# Nanobody mutants against PqqD

The target is pyrroloquinoline quinone biosynthesis protein PqqD from Alphaproteobacteria.

Target sequence: MIGATSQPRLARGVRLQADRVRGGFNLLAPEHVLRVNASSVAILDLCDGQRSLDQIVDQLATNYAIDRDRIERDARALLDDLVARRMVEA

Starting nanobody (VHH), numbered sequentially: QLQLVESGGGLVQAGGSLRLSCTASGFTVLMGWFRQGPGKEREFVASILLIWDRTYYADSVKGRFTISRDNAKNTLYLQMNSLKSEDTAVYYCAADRFSGGKLLNDYDYWGKGTRVTVSS

Computed backbone of the complex, before any changes:
């Protein structure tokens, strides 16, 4: 699935939006809306089609002072799921 | 297990100010404040996405409340100015940690709340 050198980005027509009524975030696609948590937002904000997964994980580990292996596992799980949903391209 | 402890609630006159604090026992990705007034459902007040210090406010408090965080102390603040009787509620600190790919759940951790009463 997604690997260390993959360069993920949101698929065309997909965007993140804050929900100021309920206090969370949505990932908006042409045909549906998916609610996403803050960890997903932090990962997806770095998915610019230029950064590799390794670079995304490194930046998150630096910003949050959290175990890199945990971040890598969480990012892979999210991005593999969103690729399967056709909301992320890698 | 992340623990959140609120403080700073109390009785205040309308037009007054209070500052709420919430100390987290570990690192968080998102922290926020919610409130529940008498007989009402819990509603969003404000949040901060900590990687970018991006803040979000409910329309009813925008311009009057300010959310902020002291990163060194893992402490979230809510400065509440120009308080109104409608702001009377139990205020809850809530947070999310970095968690593996959960798409549907925000704010998995909650404090016990701190009561704010705004008298006219």
């Amino acid at each position: 699935m997604i690997g260390a050198t993959s360069q993920p980005r949101l698929a065309r027509g997909v965007r993140l939006q804050a929900d100021r009524v309920r206090g969370g975030f949505n990932l908006l696609a042409p045909e549906h809306v998916l609610r996403v948590n803050a960890s997903s937002v932090a990962i997806l904000d770095l998915c610019d089609g230029q950064r590799s997964l390794d670079q995304i994980v490194d930046q998150l580990a630096t910003n949050y002072a959290i175990d890199r292996d945990r971040i890598e596992r969480d990012a892979r799980a999210l991005l593999d799921d969103l690729v399967a949903r056709r909301m992320v391209e890698a | 297990q992340l623990q959140l402890v609120e403080s700073g609630g109390g009785l205040v006159q309308a037009g007054g100010s209070l500052r709420l604090s919430c100390t987290a026992s570990g690192f968080t990705v998102l922290m926020g404040w919610f409130r529940q007034g008498p007989g009402k459902e819990r509603e969003f007040v404000a949040s901060i996405l900590l990687i970018w210090d991006r803040t979000y406010y409910a329309d009813s408090v925008k311009g009057r409340f300010t959310i902020s965080r002291d990163n060194a102390k893992n402490t979230l603040y809510l400065q509440m100015n120009s308080l109104k009787s409608e702001d009377t509620a139990v205020y809850y600190c809530a947070a999310d940690r970095f968690s593996g790919g959960k798409l549907l759940n925000d704010y998995d951790y909650w404090g016990k709340g701190t009561r704010v009463t705004v008298s006219s």

All structures and binding effects here are computed, and confirming them would take experiments.

## The target's helices and neighbouring strands

In silico, binder mutations Ile51→Phe + Trp52→Tyr should not appreciably alter affinity. Position 51 still rests against target Asn63 and Tyr64, and position 52 against target Asp45 and Leu46. Their hydrogen bonds to Tyr64 and Asp45 disappear, but the backbone of binder Leu50 picks up Tyr64. Similar packing and a replacement bond may explain the tie. The starting design remains the current lead.

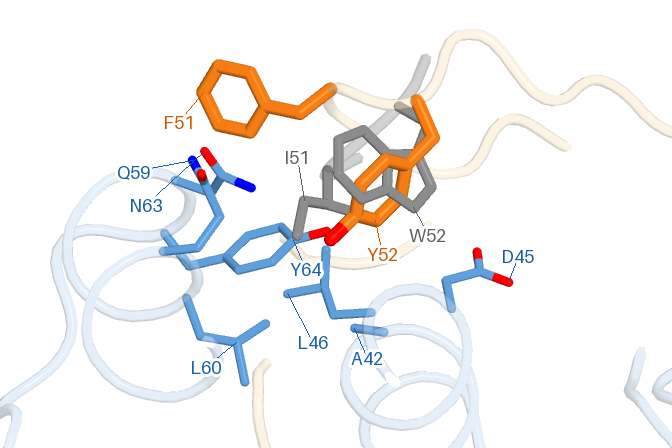
Ile51→Phe + Trp52→Tyr near target Asp45, Leu46, Asn63 and Tyr64, with old side chains gray, new ones orange and target residues blue. The close-ups each come from a single predicted structure, whose polar contacts are dashed; only those that persist from model to model count as bonds in the text.

Relative to the current lead, Phe98→Leu + Ser99→Arg + Leu104→Pro is predicted to bind far worse. Binder Phe98 sits in a largely hydrophobic pocket formed by target Ser39, Ile43, Leu60, Tyr64, Ile66 and Ile71. The mutant cannot be placed reliably and is dropped. Leucine may underfill the pocket, or the arginine and proline may disturb the surrounding CDR3 loop.

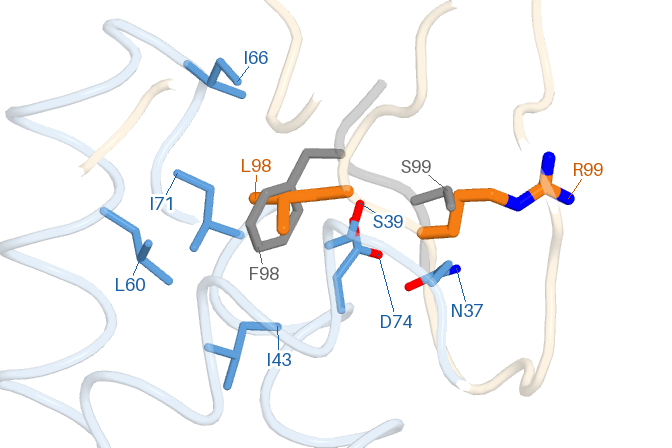
Phe98→Leu + Ser99→Arg among target Ser39, Ile43, Leu60 and Ile71.

Asp96→Phe + Arg97→Val greatly weakens predicted binding. In the current lead, Asp96 only grazes target Asn37 and Ala38, while the Arg97 backbone hydrogen-bonds to target Ser39. Valine removes a positive charge near target Arg70, but any relief is evidently outweighed. With no dependable model of the complex, contacts cannot explain the loss, and neither mutation is kept.

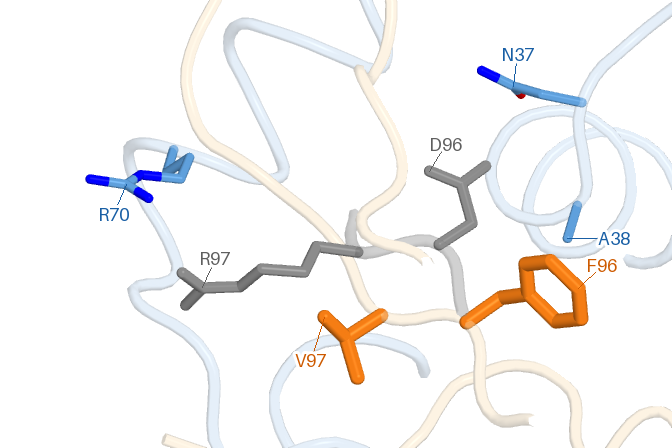
Asp96→Phe + Arg97→Val beside target Asn37, Ala38 and Arg70.

By calculation, Leu49→Ile + Tyr56→Asn should leave affinity about where it is. Binder Ile49 settles against target Phe25, Ala38 and Val41, where leucine made little contact. Asn56 gives up the tyrosine's packing against target Phe25 but hydrogen-bonds to the backbone of target Asp19. Gains and losses may cancel, and the current lead stands.

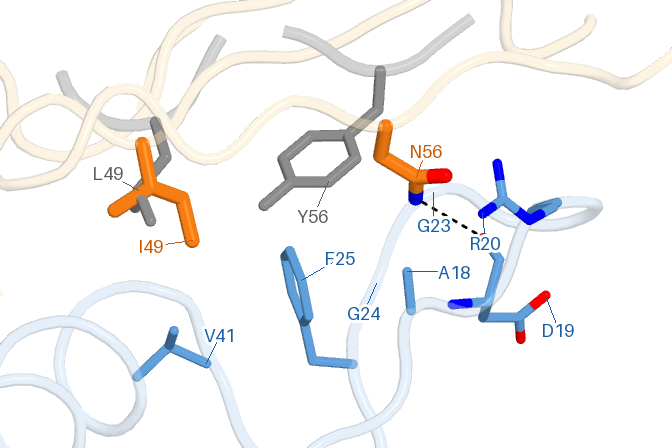
Leu49→Ile + Tyr56→Asn with target Ala18, Asp19, Phe25 and Val41.

Compared with the current lead, Val29→Leu + Phe98→Trp + Leu103→Phe is expected to bind better. Binder Trp98 occupies the same pocket as phenylalanine and adds a hydrogen bond to target Asp74, which loses its bond to binder Gly100. An indole plausibly suits this site because it combines a broad hydrophobic face with an NH donor. Leu29 additionally reaches target Ser39, and Phe103 lies against target Leu34, Val36 and Leu78. The credit cannot be divided, and all three mutations are carried forward.

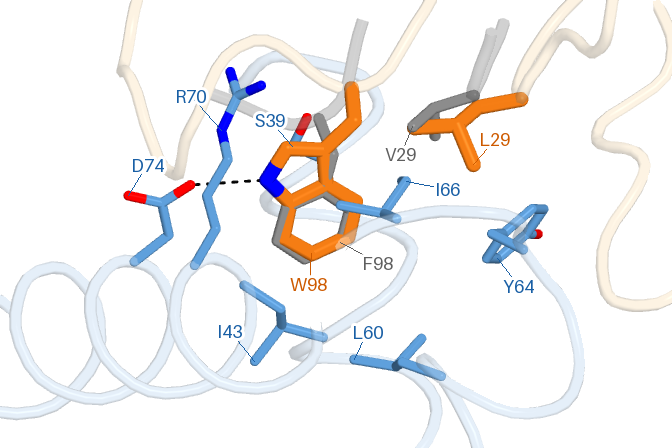
Val29→Leu + Phe98→Trp among target Ser39, Ile43, Tyr64 and Asp74.

## Around target Phe25 and Ala38

Leu30→Met + Asp96→Ser leaves modelled binding essentially unchanged. Methionine, another flexible hydrophobic residue, covers target Phe25 and Ala38 just as leucine does. Binder Ser96 draws back from Ala38, while the backbone of binder Gly100 gains a hydrogen bond to target Ser39. These small exchanges are not adopted.

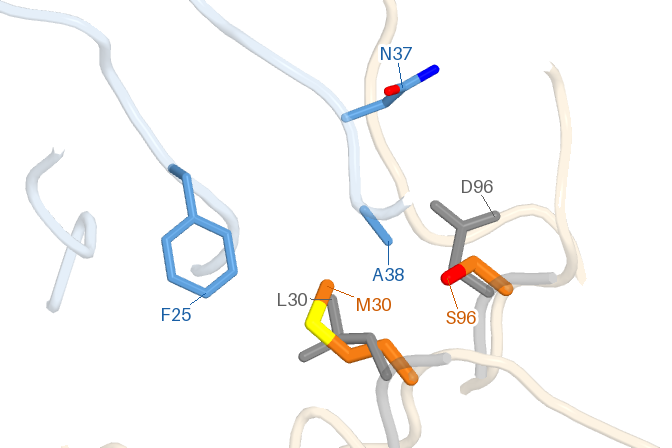
Leu30→Met + Asp96→Ser next to target Phe25, Asn37 and Ala38.

In silico, Leu30→Trp + Trp52→Ile + Trp98→Asp should lower affinity sharply. No trustworthy pose emerges, so only the old contacts offer clues. Aspartate would put a negative charge in the hydrophobic pocket beside target Asp74, isoleucine cannot reproduce the side-chain hydrogen bond to target Asp45, and Trp30 might crowd target Phe25. The mutant is discarded.

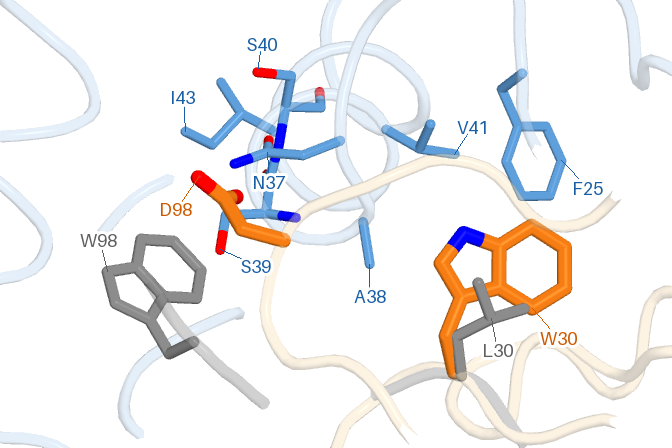
Leu30→Trp + Trp98→Asp, overlaid on the earlier design's pose, near target Phe25, Ala38, Ser39 and Ile43.

Against the current lead, Leu30→Lys + Gly101→Phe is predicted to bind worse. Binder Phe101 reaches target Ala77, Leu78 and Asp81, whereas glycine hardly engaged the target. Lys30 still touches target Phe25 and Ala38, but brings a charge to that nonpolar patch. Burying the charge or losing glycine's flexibility may cost more than the added packing returns. Neither mutation is retained.

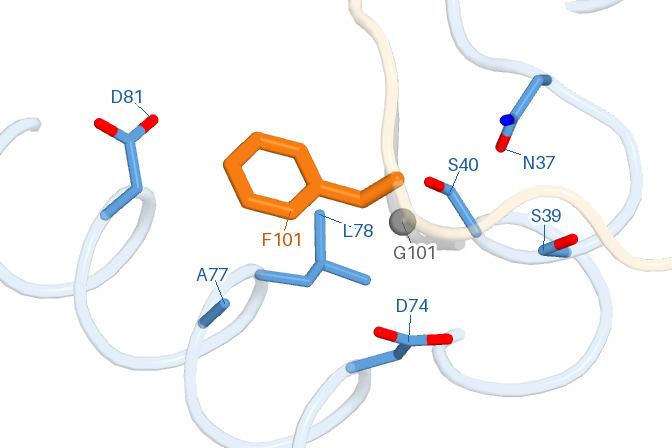
Gly101→Phe with target Asn37, Ala77, Leu78 and Asp81.

Leu29→Phe + Arg54→Tyr weakens computed binding. Binder Phe29 extends to target Ala42 and Ile66, but Tyr54 trades a salt bridge with target Asp45 for contact with target Phe25. Binder Trp98 also loses touch with target Leu60, and binder Tyr107 loses its hydrogen bond to target Gly23. The missing charge pair or crowding near the pocket could be responsible, and the current lead stays.

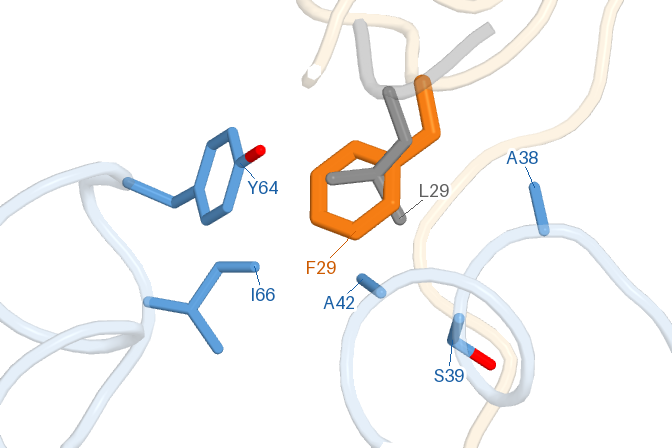
Leu29→Phe among target Ala38, Ser39, Ala42, Tyr64 and Ile66.

According to the models, Thr28→Pro + Leu30→Tyr should raise affinity substantially. Binder Tyr30 preserves the packing against target Phe25 and Ala38, adds Gly24 and hydrogen-bonds to its backbone. Pro28, like threonine, merely brushes target Tyr64, though it may stiffen the CDR1 loop. The backbone of binder Phe27 now bonds to Tyr64, and binder Trp52 switches its hydrogen bond from target Asp45 to the Ala42 backbone. Either mutation could drive the gain, and both enter the current lead.

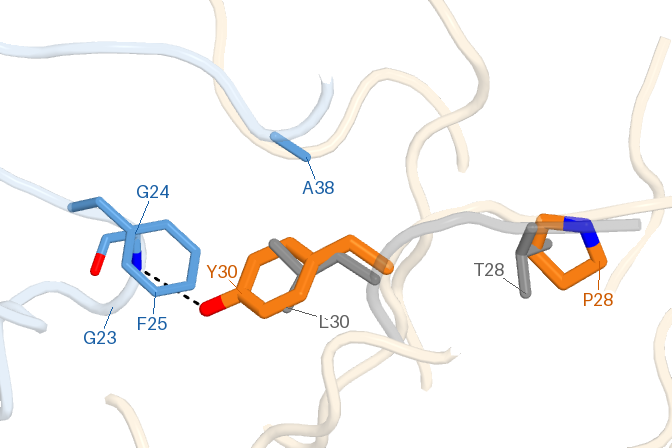
Thr28→Pro + Leu30→Tyr with target Gly23, Gly24, Phe25 and Ala38.

## The face around target Asp45 and Asn63

Relative to the current lead, Phe27→Tyr + Trp52→Phe + Phe103→Tyr is expected to bind worse. The smaller ring at binder position 52 loses target Gln59, Leu60 and Asn63, along with the hydrogen bond to Ala42. Tyr27 touches target Ala65 but lacks the backbone bond to Tyr64. Tyr103 gains packing and a hydrogen bond to target Asp81, apparently too little to compensate. The mutant is set aside.

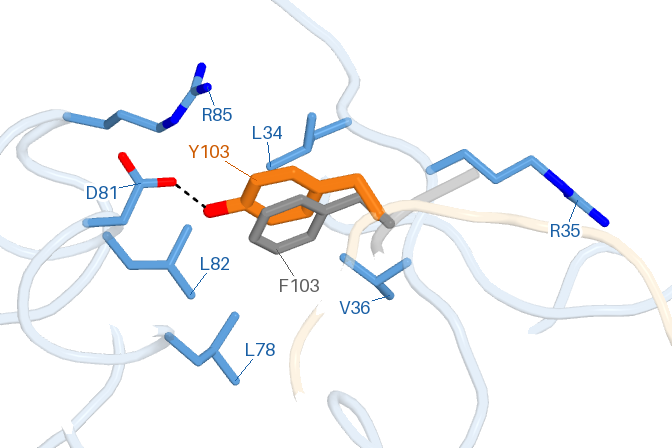
Phe103→Tyr beside target Leu34, Leu78, Asp81 and Leu82.

Ile51→Val + Arg54→Lys + Tyr107→Phe strengthens predicted binding. Binder Val51 keeps target Asn63 and releases Ala42, Lys54 maintains the salt bridge to target Asp45, and Phe107 makes no lasting contact where tyrosine skimmed target Gly24. Contacts are lost rather than gained, so they do not explain the improvement. This mutant becomes the current lead.

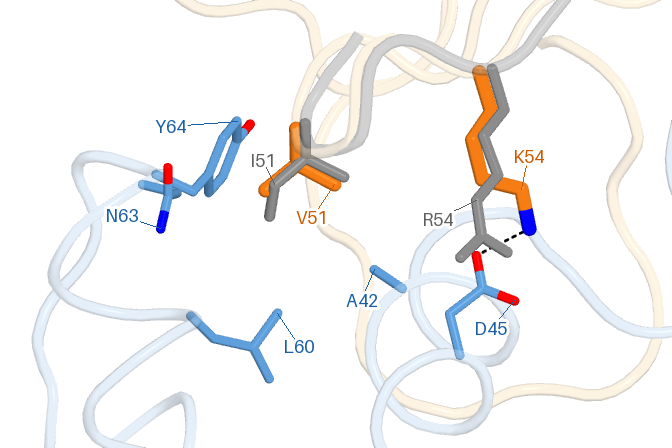
Ile51→Val + Arg54→Lys near target Ala42, Asp45 and Asn63.

## The CDR3 loop along target Asn37 and Asp74

In silico, Trp98→Gly + Lys102→Arg should lower affinity greatly. Glycine leaves the pocket without a side chain and makes only a backbone hydrogen bond to target Ser39. Arg102 retains just part of lysine's backbone bonding to target Asn37 and none to Ser40, and binder Ser99 and Gly100 also lose their bonds to Asn37. The loop seems to have lost its anchor, and the mutant is rejected.

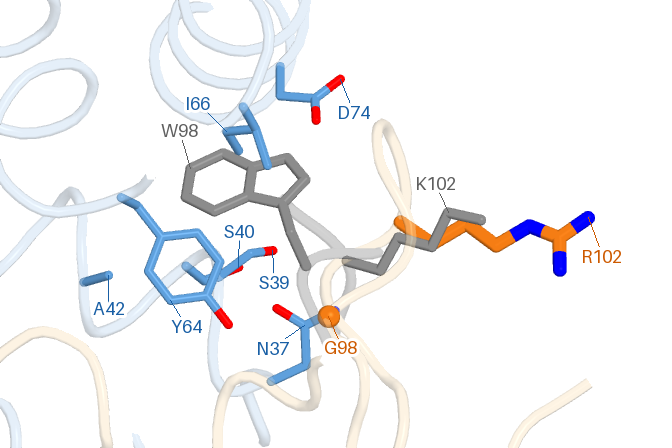
Trp98→Gly + Lys102→Arg with target Asn37, Ser39, Tyr64 and Asp74.

Next to the current lead, Trp98→Leu + Phe103→Leu is predicted to bind far worse. Binder Leu98 packs only against target Ser39 and Ile66, and its backbone bonds to target Arg70 while the bonds to Tyr64 and Asp74 vanish. Leu103 holds target Leu78 and bonds to the Asn37 backbone, but abandons Leu34, Asp81, Leu82 and Arg85. The leucines probably cover too little surface, and neither is kept.

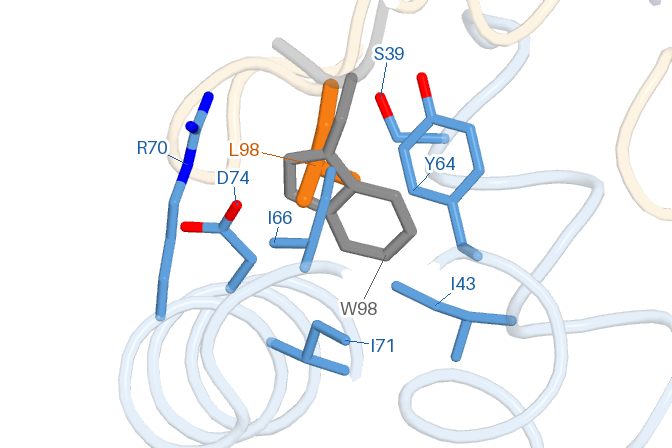
Trp98→Leu among target Ser39, Ile43, Ile66, Arg70 and Asp74.

Tyr30→Leu + Asp106→Asn leaves computed binding about the same. Binder Leu30 forfeits the hydrogen bond to target Gly24. Asn106 exchanges a salt bridge with target Arg35 for hydrogen bonds to the backbone of target Val36 and Ala38, and binder Phe107 meets target Gly23. These contacts may offset the losses, or Tyr30 may matter less than its contacts suggest. The current lead is retained.

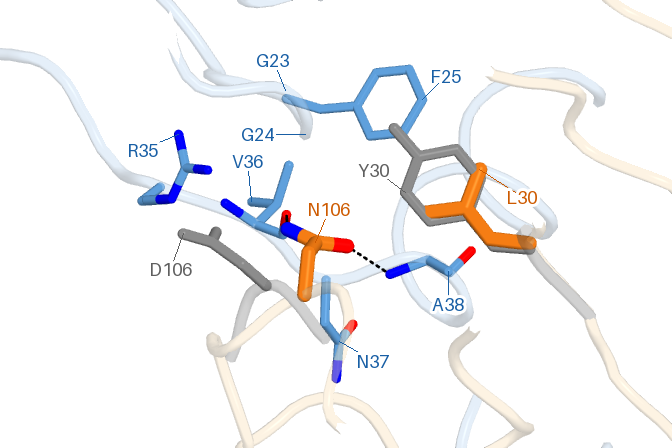
Tyr30→Leu + Asp106→Asn beside target Gly24, Phe25, Arg35, Val36 and Ala38.

By calculation, Lys54→Arg + Trp98→Phe + Phe103→Leu should reduce affinity steeply. Each mutation restores a starting residue. The salt bridge to target Asp45 survives, but binder Phe98 misses target Ile43, Leu60 and Tyr64, and its ring cannot hydrogen-bond to Asp74. Leu103 touches only target Leu34 and Arg85. The smaller CDR3 side chains are the likelier cause, and the mutant is dropped.

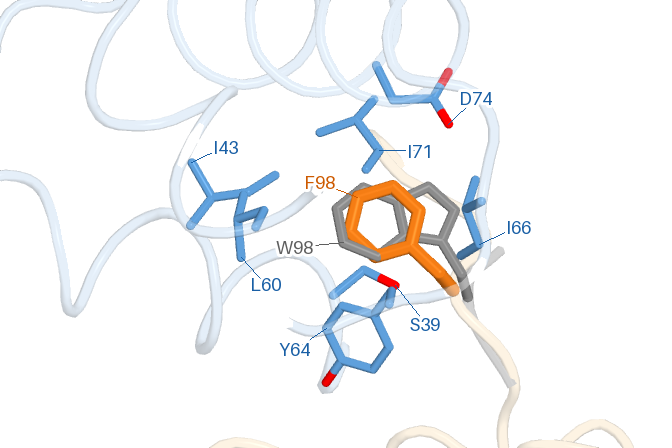
Trp98→Phe surrounded by target Ile43, Leu60, Tyr64, Ile71 and Asp74.

Relative to the current lead, Trp98→Leu + Lys102→Arg is expected to bind much worse. Binder Leu98 reaches target Ser39, Ile66 and Ile71 but not the rest of the pocket, and Arg102 loses the backbone bond to target Ser40. New backbone bonds form elsewhere in the loop, yet neither these nor keeping binder Phe103 appears to make up the difference. The current lead holds.

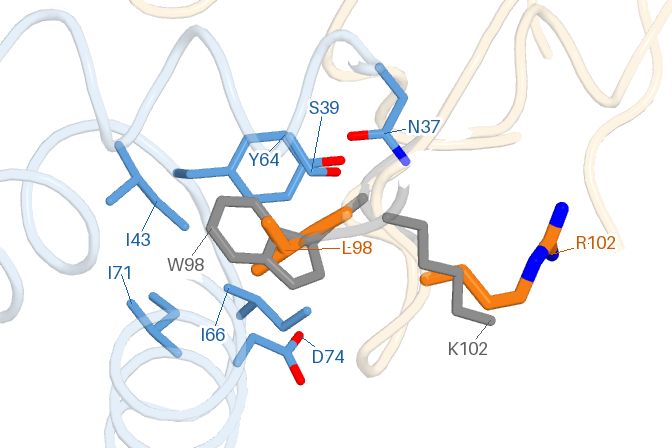
Trp98→Leu + Lys102→Arg near target Asn37, Ser39, Ile66 and Ile71.

Leu29→Phe + Trp98→Leu + Lys102→Arg severely weakens modelled binding. Binder Phe29 adds target Ala42, but Leu98 lies against only target Ser39 and Ile66, and the loop's hydrogen bonding to target Asn37 thins out. Extra bulk at the pocket's edge seems a poor substitute for filling it. None of these mutations is carried forward.

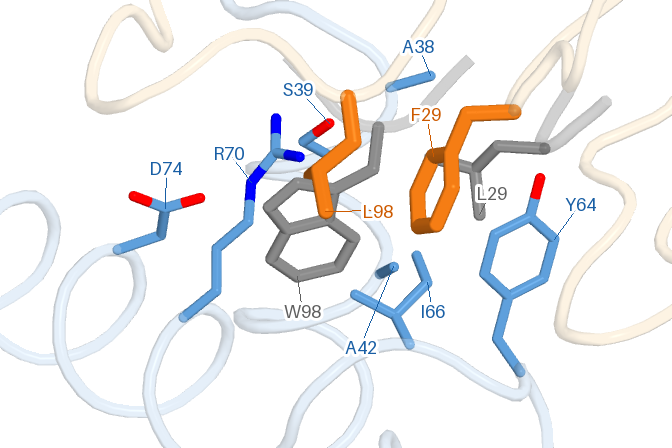
Leu29→Phe + Trp98→Leu with target Ala38, Ser39, Ala42, Tyr64 and Ile66.

In silico, Gly100→Arg + Lys102→Arg + Asp106→Asn should have little effect on affinity. Binder Arg100 keeps its backbone bond to target Asn37 and forms a salt bridge with target Asp74. Arg102 makes only glancing contact, and Asn106 loses the bridge to target Arg35. The new charge pair may balance these losses, and the current lead is unchanged. Tolerance of Arg102 here suggests that replacing Trp98 was the main problem in the earlier mutants carrying it.

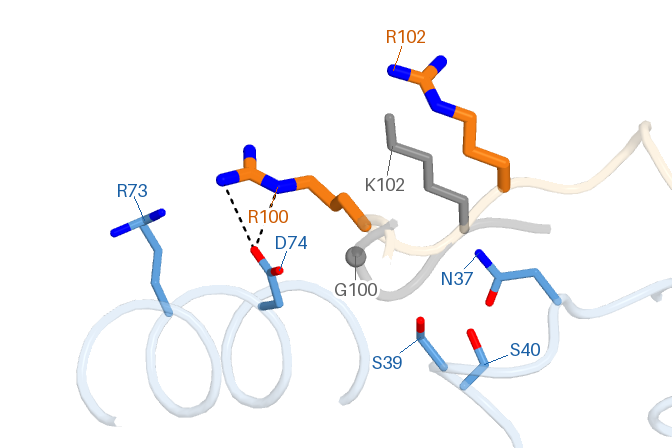
Gly100→Arg + Lys102→Arg beside target Asn37, Ser40, Arg73 and Asp74.

## The whole interface

The best design overall carries Thr28→Pro + Val29→Leu + Leu30→Tyr + Ile51→Val + Arg54→Lys + Phe98→Trp + Leu103→Phe + Tyr107→Phe. It is predicted to bind far better than the starting nanobody, with a confidently modelled interface.

Final sequence: QLQLVESGGGLVQAGGSLRLSCTASGFPLYMGWFRQGPGKEREFVASILLVWDKTYYADSVKGRFTISRDNAKNTLYLQMNSLKSEDTAVYYCAADRWSGGKFLNDFDYWGKGTRVTVSS

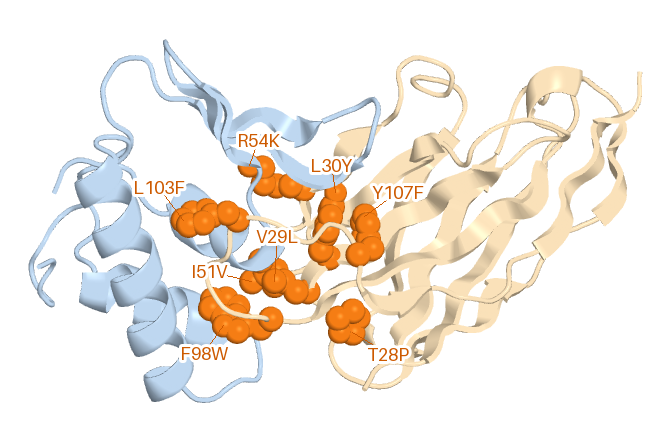
The final complex, with the target pale blue, the binder pale orange and side chains that differ from the start as orange spheres.

The predictions most clearly favor tryptophan at binder position 98, filling the pocket of target Ile43, Leu60, Tyr64, Ile66 and Ile71 while hydrogen-bonding to Asp74. They also favor Phe103 against target Leu34, Leu78 and Leu82, and Trp52 spanning target Ala42 to Asn63. A positive residue at binder position 54 suits target Asp45. In CDR1, the favored combination is Pro28, a medium-sized aliphatic residue at 29, and tyrosine or leucine at 30 over target Phe25 and Ala38.

Mutations always came in groups, so these individual preferences are inferences. The predictions argue most strongly against shrinking or charging binder position 98. More tentatively, they disfavor lysine at 30, phenylalanine at 29, and hydrophobic replacements at 96 and 97 together, even when a mutation adds contact elsewhere.